User: What surface of the Tol-Pal system protein YbgF does this antibody Fv cover?
Target: MMQKASYAEATAAFSDFLQRNPNDSLADNARYWLGESYYARSDYPRAAETFLDAYEKNKTGPKAPDTLLKLGMALGKLDKKKEACASFRELSRSFPNATAQIKDKAAQESQRIGCS
Starting Fv: VH: EVQLQQSGPELVQPGASVKISCKTSGYNFEKFSVHWVKQSHGKSLEWIGGIDAGDGEASYKQSFKDKATLTVDKSSSTAYMELNSLTSEDSAVYYCATGHFYYWGQGTLVTVSA VL: DILLTQSPAILSVSPGERVSFSCRASQSVETNLHWFQQRINGSPRLLIEYATDLQSGIPSRFSGSGSGTDFTLTINSVESEDIADYYCQQNYEDPLTFGSGTKLEIK

The predicted pose of the binder on its target:
Amino acid sequence: MMQKASYAEATAAFSDFLQRNPNDSLADNARYWLGESYYARSDYPRAAETFLDAYEKNKTGPKAPDTLLKLGMALGKLDKKKEACASFRELSRSFPNATAQIKDKAAQESQRIGCS
Amino acid sequence: EVQLQQSGPELVQPGASVKISCKTSGYNFEKFSVHWVKQSHGKSLEWIGGIDAGDGEASYKQSFKDKATLTVDKSSSTAYMELNSLTSEDSAVYYCATGHFYYWGQGTLVTVSA
Amino acid sequence: DILLTQSPAILSVSPGERVSFSCRASQSVETNLHWFQQRINGSPRLLIEYATDLQSGIPSRFSGSGSGTDFTLTINSVESEDIADYYCQQNYEDPLTFGSGTKLEIK
């Protein structure tokens, strides 16, 4: 649906939706997509803040593993190694049944930034 | 440096089986999945399946469930794919890759003679 | 299975031109769409992960955009070394699938 330079329009739309509908059944997906919109624009500080908020608001939802992965990736872009590693550890600990794709990517990022 | 070194080309007869190896180095083998991809001449890439190198659990594309068997040997950091009951439709280059596809093997050509 | 349709099948451009590759998914894959380059006689090489993440070691002339069903890979100034086949791939759900590819030719 969203292409190219419309990421800024997507950001505004998701923010407006969440302001009007913070407890809607789609709010969790909207928070995740808001974070993705910031990430696509290389706005990693806002992406990380948005993904953290999304995770805190629903730690057991279907997007929780994806959210933790993207949070860790965004924190890695910010050179916040300790925080990025903590996000990948939380993913591994709380979602051992996450998809192979998510687990493999988290392992790759952990190795790249030197998580212990 | 990460390397995925595949076994050499195979020329086989219809009905035979082959086992392709993918020896890895330079990373923690048990932490990643290994995927296998088929590329027929002049055609696109086709995912066959993937295997978790840590627990040995494999998943397959439905069309390959009766064709391919994926295994790993942790002690040698090597993944294997066995293809059975070969036909000319199985002639292709087969690749192994890490689970996020950042590192790929060099490919193994399998030719099933008519 | 999620079908990825790439268009056009062949792009023929001059060095220095801007070129775009299209990938359309039969259903939403969110941002789980990745781009690969395959030079003649070579293995695939990951260029872009998660629709927009340029991989380490890939020239900055490559970029990706899109989400959901419509995705674009762009080379803003084509160089002769960019002659290759380009594939999109989704890992949103099993089975993982690749697009049919777009061949880039340089005049």
């Amino acid at each position: 649906m969203m292409q190219k330079a419309s990421y800024a329009e997507a950001t505004a739309a998701f923010s407006d939706f969440l302001q009007r509908n913070p407890n809607d059944s789609l709010a969790d997906n909207a928070r995740y997509w808001l974070g993705e919109s910031y990430y696509a624009r290389s706005d990693y500080p806002r992406a990380a803040e948005t993904f953290l908020d999304a995770y805190e608001k629903n730690k057991t939802g279907p997007k929780a593993p994806d959210t933790l992965l993207k949070l860790g990736m965004a924190l890695g872009k910010l050179d916040k190694k300790k925080e990025a590693c903590a996000s990948f550890r939380e993913l591994s600990r709380s979602f051992p049944n996450a998809t192979a794709q998510i687990k493999d990517k988290a392992a790759q990022e952990s190795q790249r930034i030197g998580c212990s | 440096e990460v390397q995925l070194q595949q076994s050499g080309p195979e020329l086989v007869q219809p009905g035979a089986s082959v086992k392709i190896s993918c020896k890895t180095s330079g990373y923690n083998f048990e932490k990643f999945s290994v995927h296998w991809v088929k590329q027929s001449h002049g055609k696109s890439l086709e995912w066959i399946g993937g295997i978790d190198a840590g627990d040995g659990e494999a998943s397959y594309k439905q069309s390959f469930k009766d064709k391919a068997t994926l295994t790993v040997d942790k002690s040698s950091s090597t993944a294997y794919m066995e293809l059975n009951s070969l036909t000319s439709e199985d002639s292709a280059v087969y690749y192994c890759a890490t689970g996020h596809f950042y590192y790929w093997g060099q490919g193994t050509l399998v030719t099933v003679s008519a | 299975d999620i079908l990825l349709t790439q268009s056009p099948a062949i792009l023929s451009v001059s060095p220095g031109e801007r070129v775009s590759f299209s990938c359309r998914a039969s259903q939403s894959v969110e941002t789980n769409l990745h781009w690969f380059q395959q030079r003649i006689n070579g293995s695939p090489r990951l260029l872009i992960e998660y629709a927009t993440d340029l991989q380490s070691g890939i020239p900055s002339r490559f970029s990706g955009s899109g989400s959901g069903t419509d995705f674009t890979l762009t080379i803003n100034s084509v160089e002769s070394e960019d002659i290759a086949d380009y594939y999109c791939q989704q890992n949103y759900e099993d089975p993982l699938t690749f697009g049919s590819g777009t061949k880039l030719e340089i005049k």

Advisor: A mostly helical one, mixing aromatic and charged side chains. VH lies over Asp104, Ala107 and Gln108, while VL reaches from Tyr7 and Trp33 across Met73 to Gln101 and Lys105. Structures and binding effects here are a model's estimates, not measurements. Numbering is sequential along each chain, and residues without a VH or VL label are the target's.

User: Is binding enhanced by VL D94N?

Advisor: Yes, it is predicted to be. In CDR-L3, VL Asp94 only grazes Gln101, whereas asparagine hydrogen-bonds to it. An amide can both donate and accept, which may suit a glutamine partner. This mutant becomes the current lead.

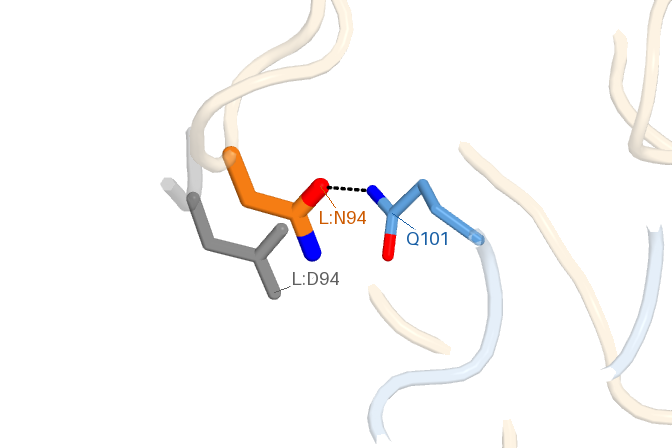
VL D94N beside Gln101, with the old side chain gray, the new one orange and target residues blue. Only one of the repeated predictions is pictured each time, with dashes for its possible hydrogen bonds; the discussion ignores those that don't recur across predictions.

User: Should VH Y103F with VL Y50W go into affinity maturation?

Advisor: No, predicted binding suffers badly. VL Tyr50 in CDR-L2 rests against Lys70, Met73 and Lys105, while tryptophan, perhaps too bulky, engages only Leu69. The CDR-H3 edit also loses a faint touch on Gln108, so the blame cannot be assigned.

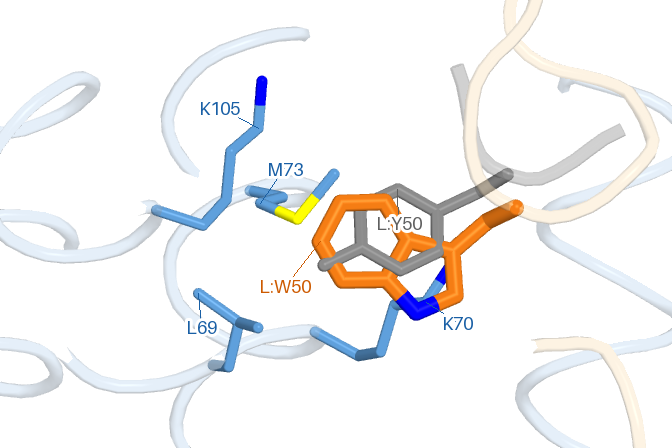
VL Y50W with Leu69, Lys70, Met73 and Lys105.

User: Up, down or flat after VL D53R with VL N94S?

Advisor: Far down, with no reliable complex predicted. VL Asp53 in CDR-L2 hydrogen-bonds to Tyr39 and forms a salt bridge with Lys77, which arginine would probably repel. Serine also replaces the amide bonded to Gln101.

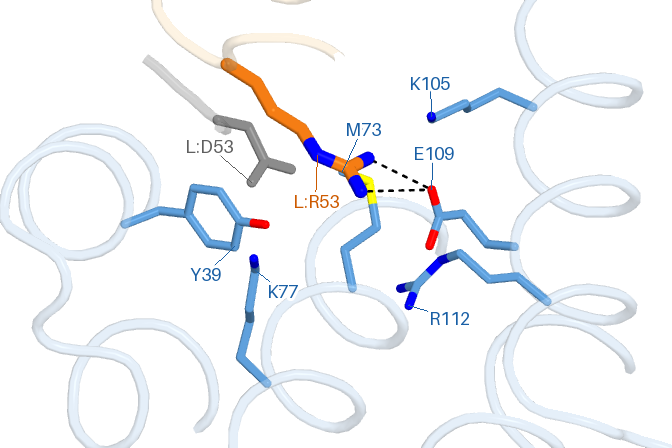
VL D53R with Tyr39, Met73, Lys77 and Lys105.

User: How would you classify VL E30D, E49D and T52L together?

Advisor: As affinity-enhancing in the model. The shorter acids, VL Asp30 in CDR-L1 and framework VL Asp49, keep their salt bridges to Lys63 and Lys105 respectively. In CDR-L2, leucine retains threonine's contact with Ala40 but gives up Tyr7. These contacts do not explain the gain, but all three edits join the current lead.

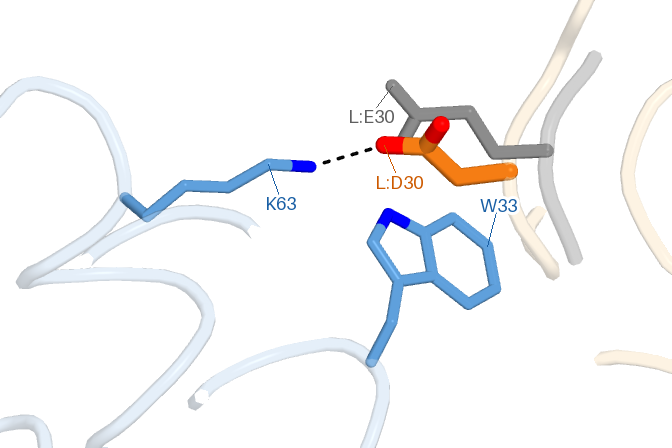
VL E30D beside Trp33 and Lys63.

User: Does VL L96F enhance binding?

Advisor: No, predicted binding is essentially unaltered. The larger CDR-L3 side chain presses against Gln101, which leucine only brushes. VL Asn91 gains a backbone hydrogen bond to Gln101 while VL Asn94 loses its bond, so the changes may cancel. Leucine stays.

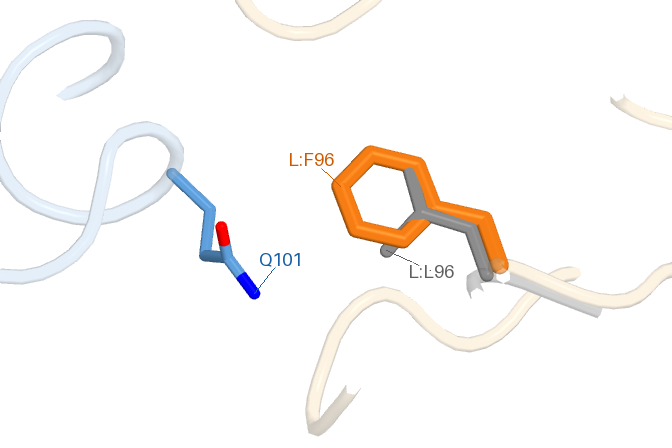
VL L96F beside Gln101.

User: Is VH N28G worth taking into maturation?

Advisor: It is optional, as modelled binding seems unaffected. Asparagine and glycine alike only skim Gln111 from CDR-H1, suggesting this side chain contributes little. The current lead is unchanged.

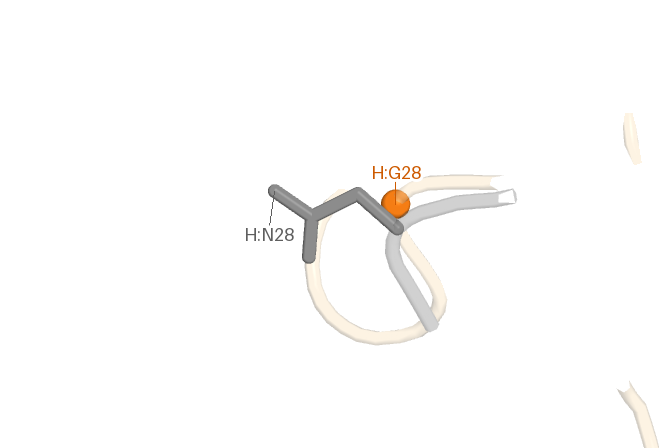
VH N28G, with no target residue near enough to draw.

User: Which way does binding go after VH Y102F with VL Y50S?

Advisor: Sharply down in the prediction. VH Phe102 in CDR-H3 sits closer against Gln108, but serine cannot fill the space VL Tyr50 now occupies against Leu69, Met73 and Lys105. The Lys77 salt bridge also disappears, and VL Asp49 ends up near the like-charged Glu109.

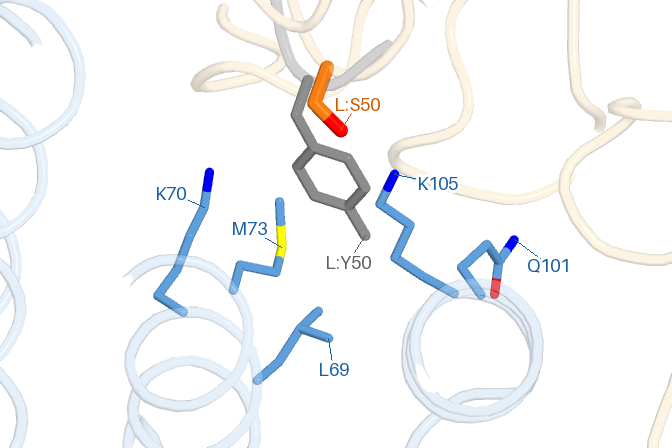
VL Y50S with Leu69, Lys70, Met73 and Lys105.

User: Is VL Y50E affinity-enhancing, affinity-reducing or neutral?

Advisor: Strongly affinity-reducing, by prediction. Glutamate forms a salt bridge with Lys70 and still lies against Lys105, which gains a hydrogen bond from VH Tyr102. However, the Leu69 and Met73 contacts go, as does the bond from VL Thr31 to Glu36. A new charge pair apparently cannot replace the ring's nonpolar packing.

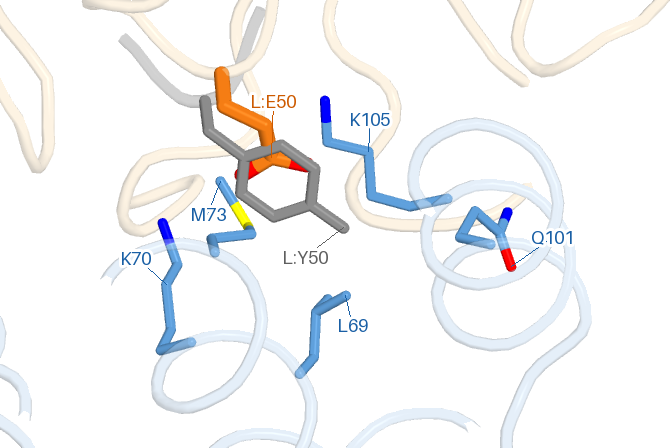
VL Y50E with Leu69, Lys70, Met73 and Lys105.

User: Is binding improved by VL D49L?

Advisor: No, it is predicted to be greatly diminished, and the model cannot place the Fv with confidence. Leucine has similar bulk but no charge to pair with Lys105, so this framework salt bridge looks like an anchor.

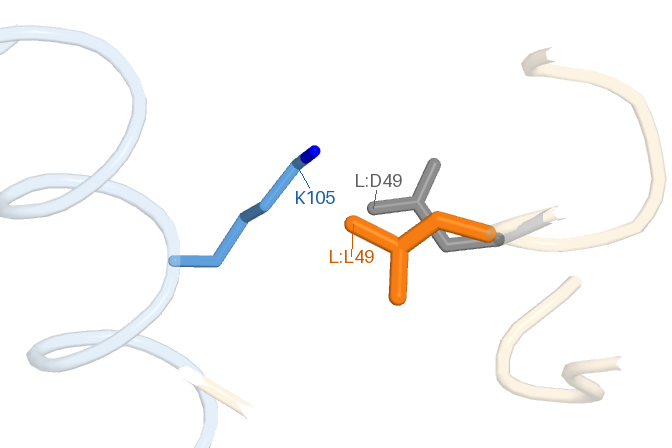
VL D49L near Lys105, overlaid on the current lead's pose.

User: Should VH Y27H with VL N91S go forward?

Advisor: Yes, the pair seems to boost predicted binding. VH His27 in CDR-H1 brushes Gln108 as well as Gln111, and VL Ser91 in CDR-L3 keeps asparagine's contact with Gln101. VH His100 settles against Asp104, although VL Asn94 loses its hydrogen bond. Neither edit can be credited alone, and both enter the current lead.

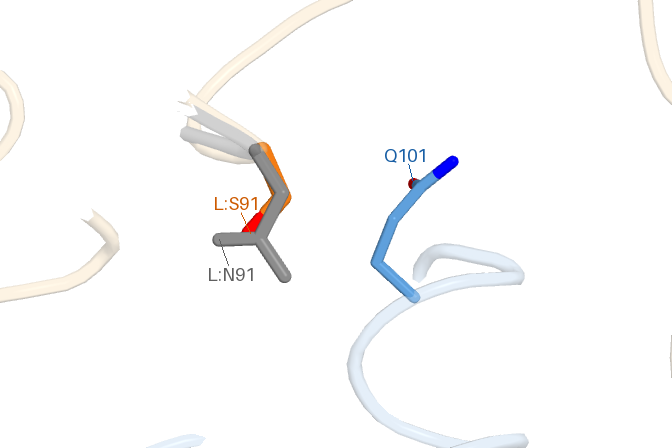
VL N91S beside Gln101.

User: Up, down or flat with VH H27S, VL D49T and VL Y50G?

Advisor: Steeply down, with no dependable binding mode predicted. VH His27 makes only light contacts, but the VL edits remove both the acid and the ring that meet Lys105, probably the greater loss.

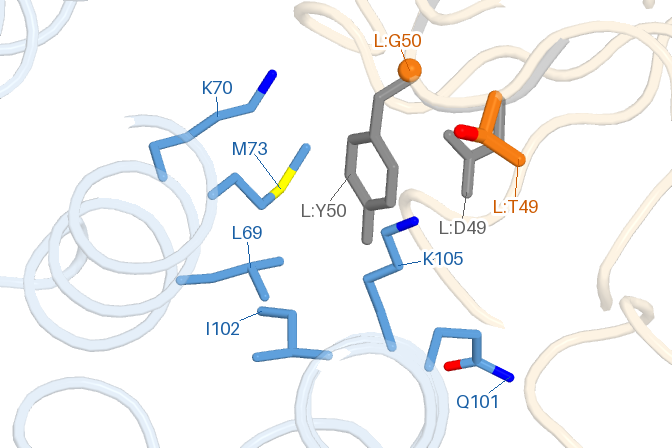
VL Y50G and D49T near Leu69, Met73 and Lys105, overlaid on the current lead's pose.

User: Where would you class VL Y50N?

Advisor: As markedly affinity-reducing in the model. Asparagine just reaches Met73 and loses tyrosine's contacts with Leu69 and Lys105. VL Asp49 nestles closer to Lys105, but a small polar group seems unable to cover this patch.

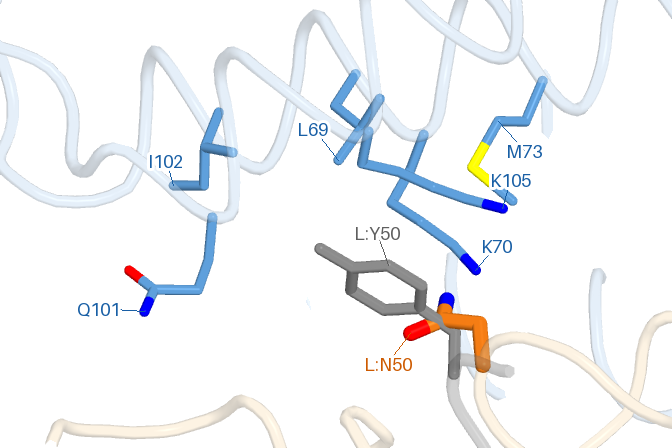
VL Y50N with Leu69, Lys70, Met73 and Lys105.

User: Do VH S33K and VL S91T enhance binding?

Advisor: No, computed binding is much diminished. VH Ser33 in CDR-H1 hydrogen-bonds to Asp104 through both backbone and side chain. Lysine keeps only the backbone bond and leans on Ala100, forming no salt bridge. VL Thr91 still meets Gln101 and VH His100 gains a backbone bond to Asp104, so the lost hydroxyl is the likelier cause.

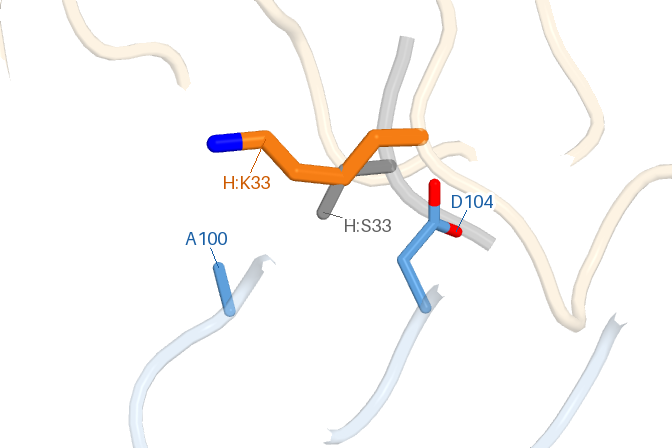
VH S33K beside Ala100 and Asp104.

User: Do VH G99D and VL N94H belong in the maturation round?

Advisor: No, they seem to undermine predicted binding severely, leaving the docking uncertain. VH Gly99 in CDR-H3 and VL Asn94 only graze Gln108 and Gln101 respectively, so lost contacts explain little. An added acid near Asp104 might crowd or repel it.

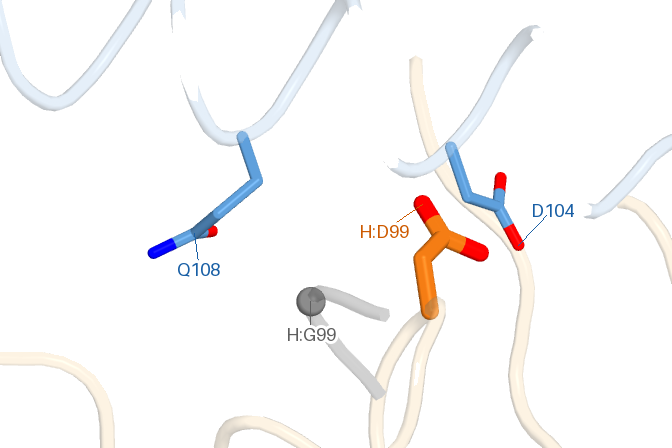
VH G99D near Asp104 and Gln108, overlaid on the current lead's pose.

User: Does binding rise, fall or hold after VL D53S?

Advisor: It is predicted to fall. Serine makes only glancing contact with Tyr39 and Met73, losing aspartate's hydrogen bond to Tyr39 and salt bridge to Lys77. The carboxylate appears to serve both partners at once.

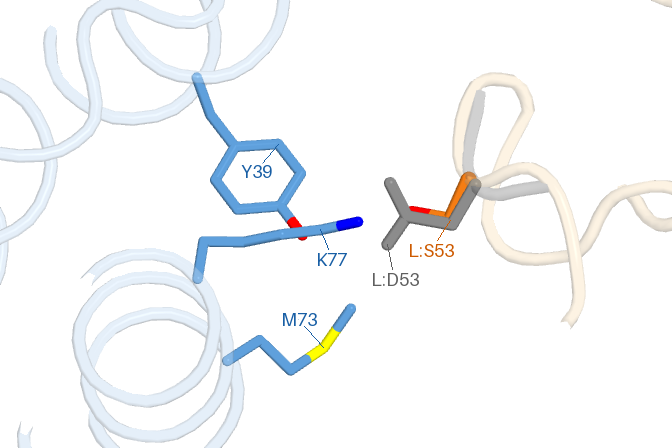
VL D53S with Tyr39, Met73 and Lys77.

User: How do you classify VH S33K, VH Y103W and VL D53I together?

Advisor: As heavily affinity-reducing, with no trustworthy complex modelled. The edits remove the hydroxyl bonded to Asp104 and the acid bonded to Tyr39 and Lys77, while enlarging a ring at the edge of Gln108 and Gln111. Their separate effects are unresolved.

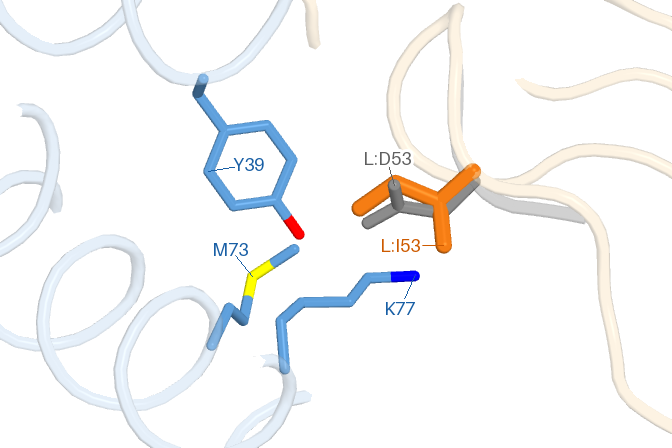
VL D53I near Tyr39, Met73 and Lys77, overlaid on the current lead's pose.

User: Is binding enhanced by VH F32L, VH S33K and VL S91T?

Advisor: No, it is expected to be far weaker, and no convincing placement emerges. VH Phe32 in CDR-H1 lies against Ala107 and Gln108. The other two edits already fare badly as a pair, so shrinking that ring may add harm, but its share is unclear.

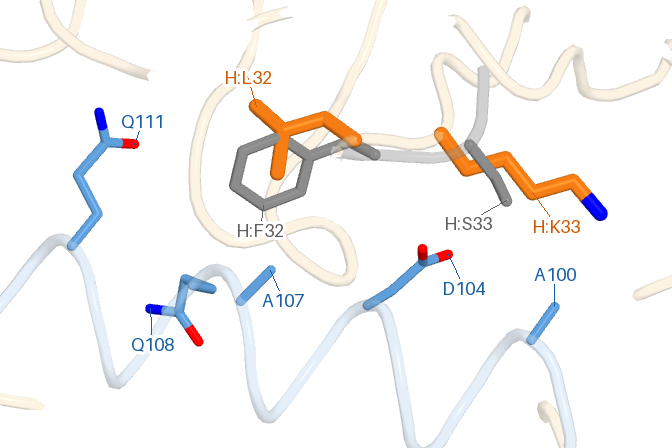
VH F32L and S33K with Ala100, Asp104, Ala107 and Gln108.

User: Which design is best overall?

Advisor: The current lead, carrying VH Y27H and VL E30D, E49D, T52L, N91S and D94N. It is predicted to bind far better than the starting Fv, with a confidently modelled interface.
Final Fv: VH: EVQLQQSGPELVQPGASVKISCKTSGHNFEKFSVHWVKQSHGKSLEWIGGIDAGDGEASYKQSFKDKATLTVDKSSSTAYMELNSLTSEDSAVYYCATGHFYYWGQGTLVTVSA VL: DILLTQSPAILSVSPGERVSFSCRASQSVDTNLHWFQQRINGSPRLLIDYALDLQSGIPSRFSGSGSGTDFTLTINSVESEDIADYYCQQSYENPLTFGSGTKLEIK

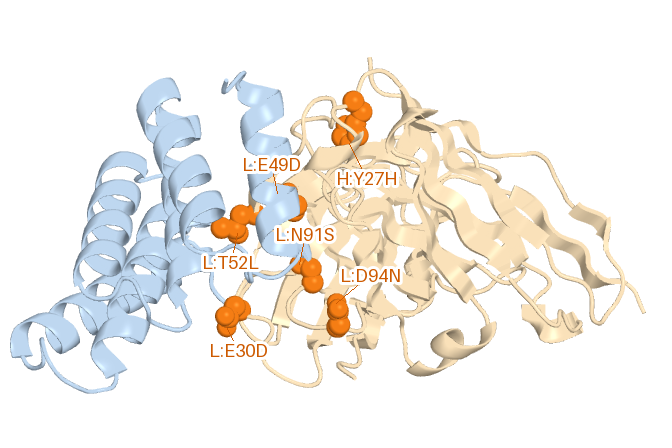
The final complex, with the target pale blue, the binder pale orange and side chains that differ from the start as orange spheres.

User: What does this target want from a binder?

Advisor: The predictions favor an aromatic ring with acids nearby: tyrosine at VL 50 against Leu69, Met73 and Lys105, an acid at VL 49 for Lys105, and aspartate at VL 53 for Tyr39 and Lys77. Single edits support all three.

With less direct evidence, they favor serine at VH 33 for Asp104, phenylalanine at VH 32 over Ala107 and Gln108, and an acid at VL 30 for Lys63. VL Thr31 bonds to Glu36 and Lys70, and VH His100 rests on Gln101, Asp104 and Lys105, though neither is varied. VH 28 and VL 96 tolerate the edits tried.

The predictions argue against removing the lysine-facing acids at VL 49 and 53 or replacing VL Tyr50, even to gain a salt bridge. Lysine at VH 33 also looks best avoided, although it appears only alongside other edits.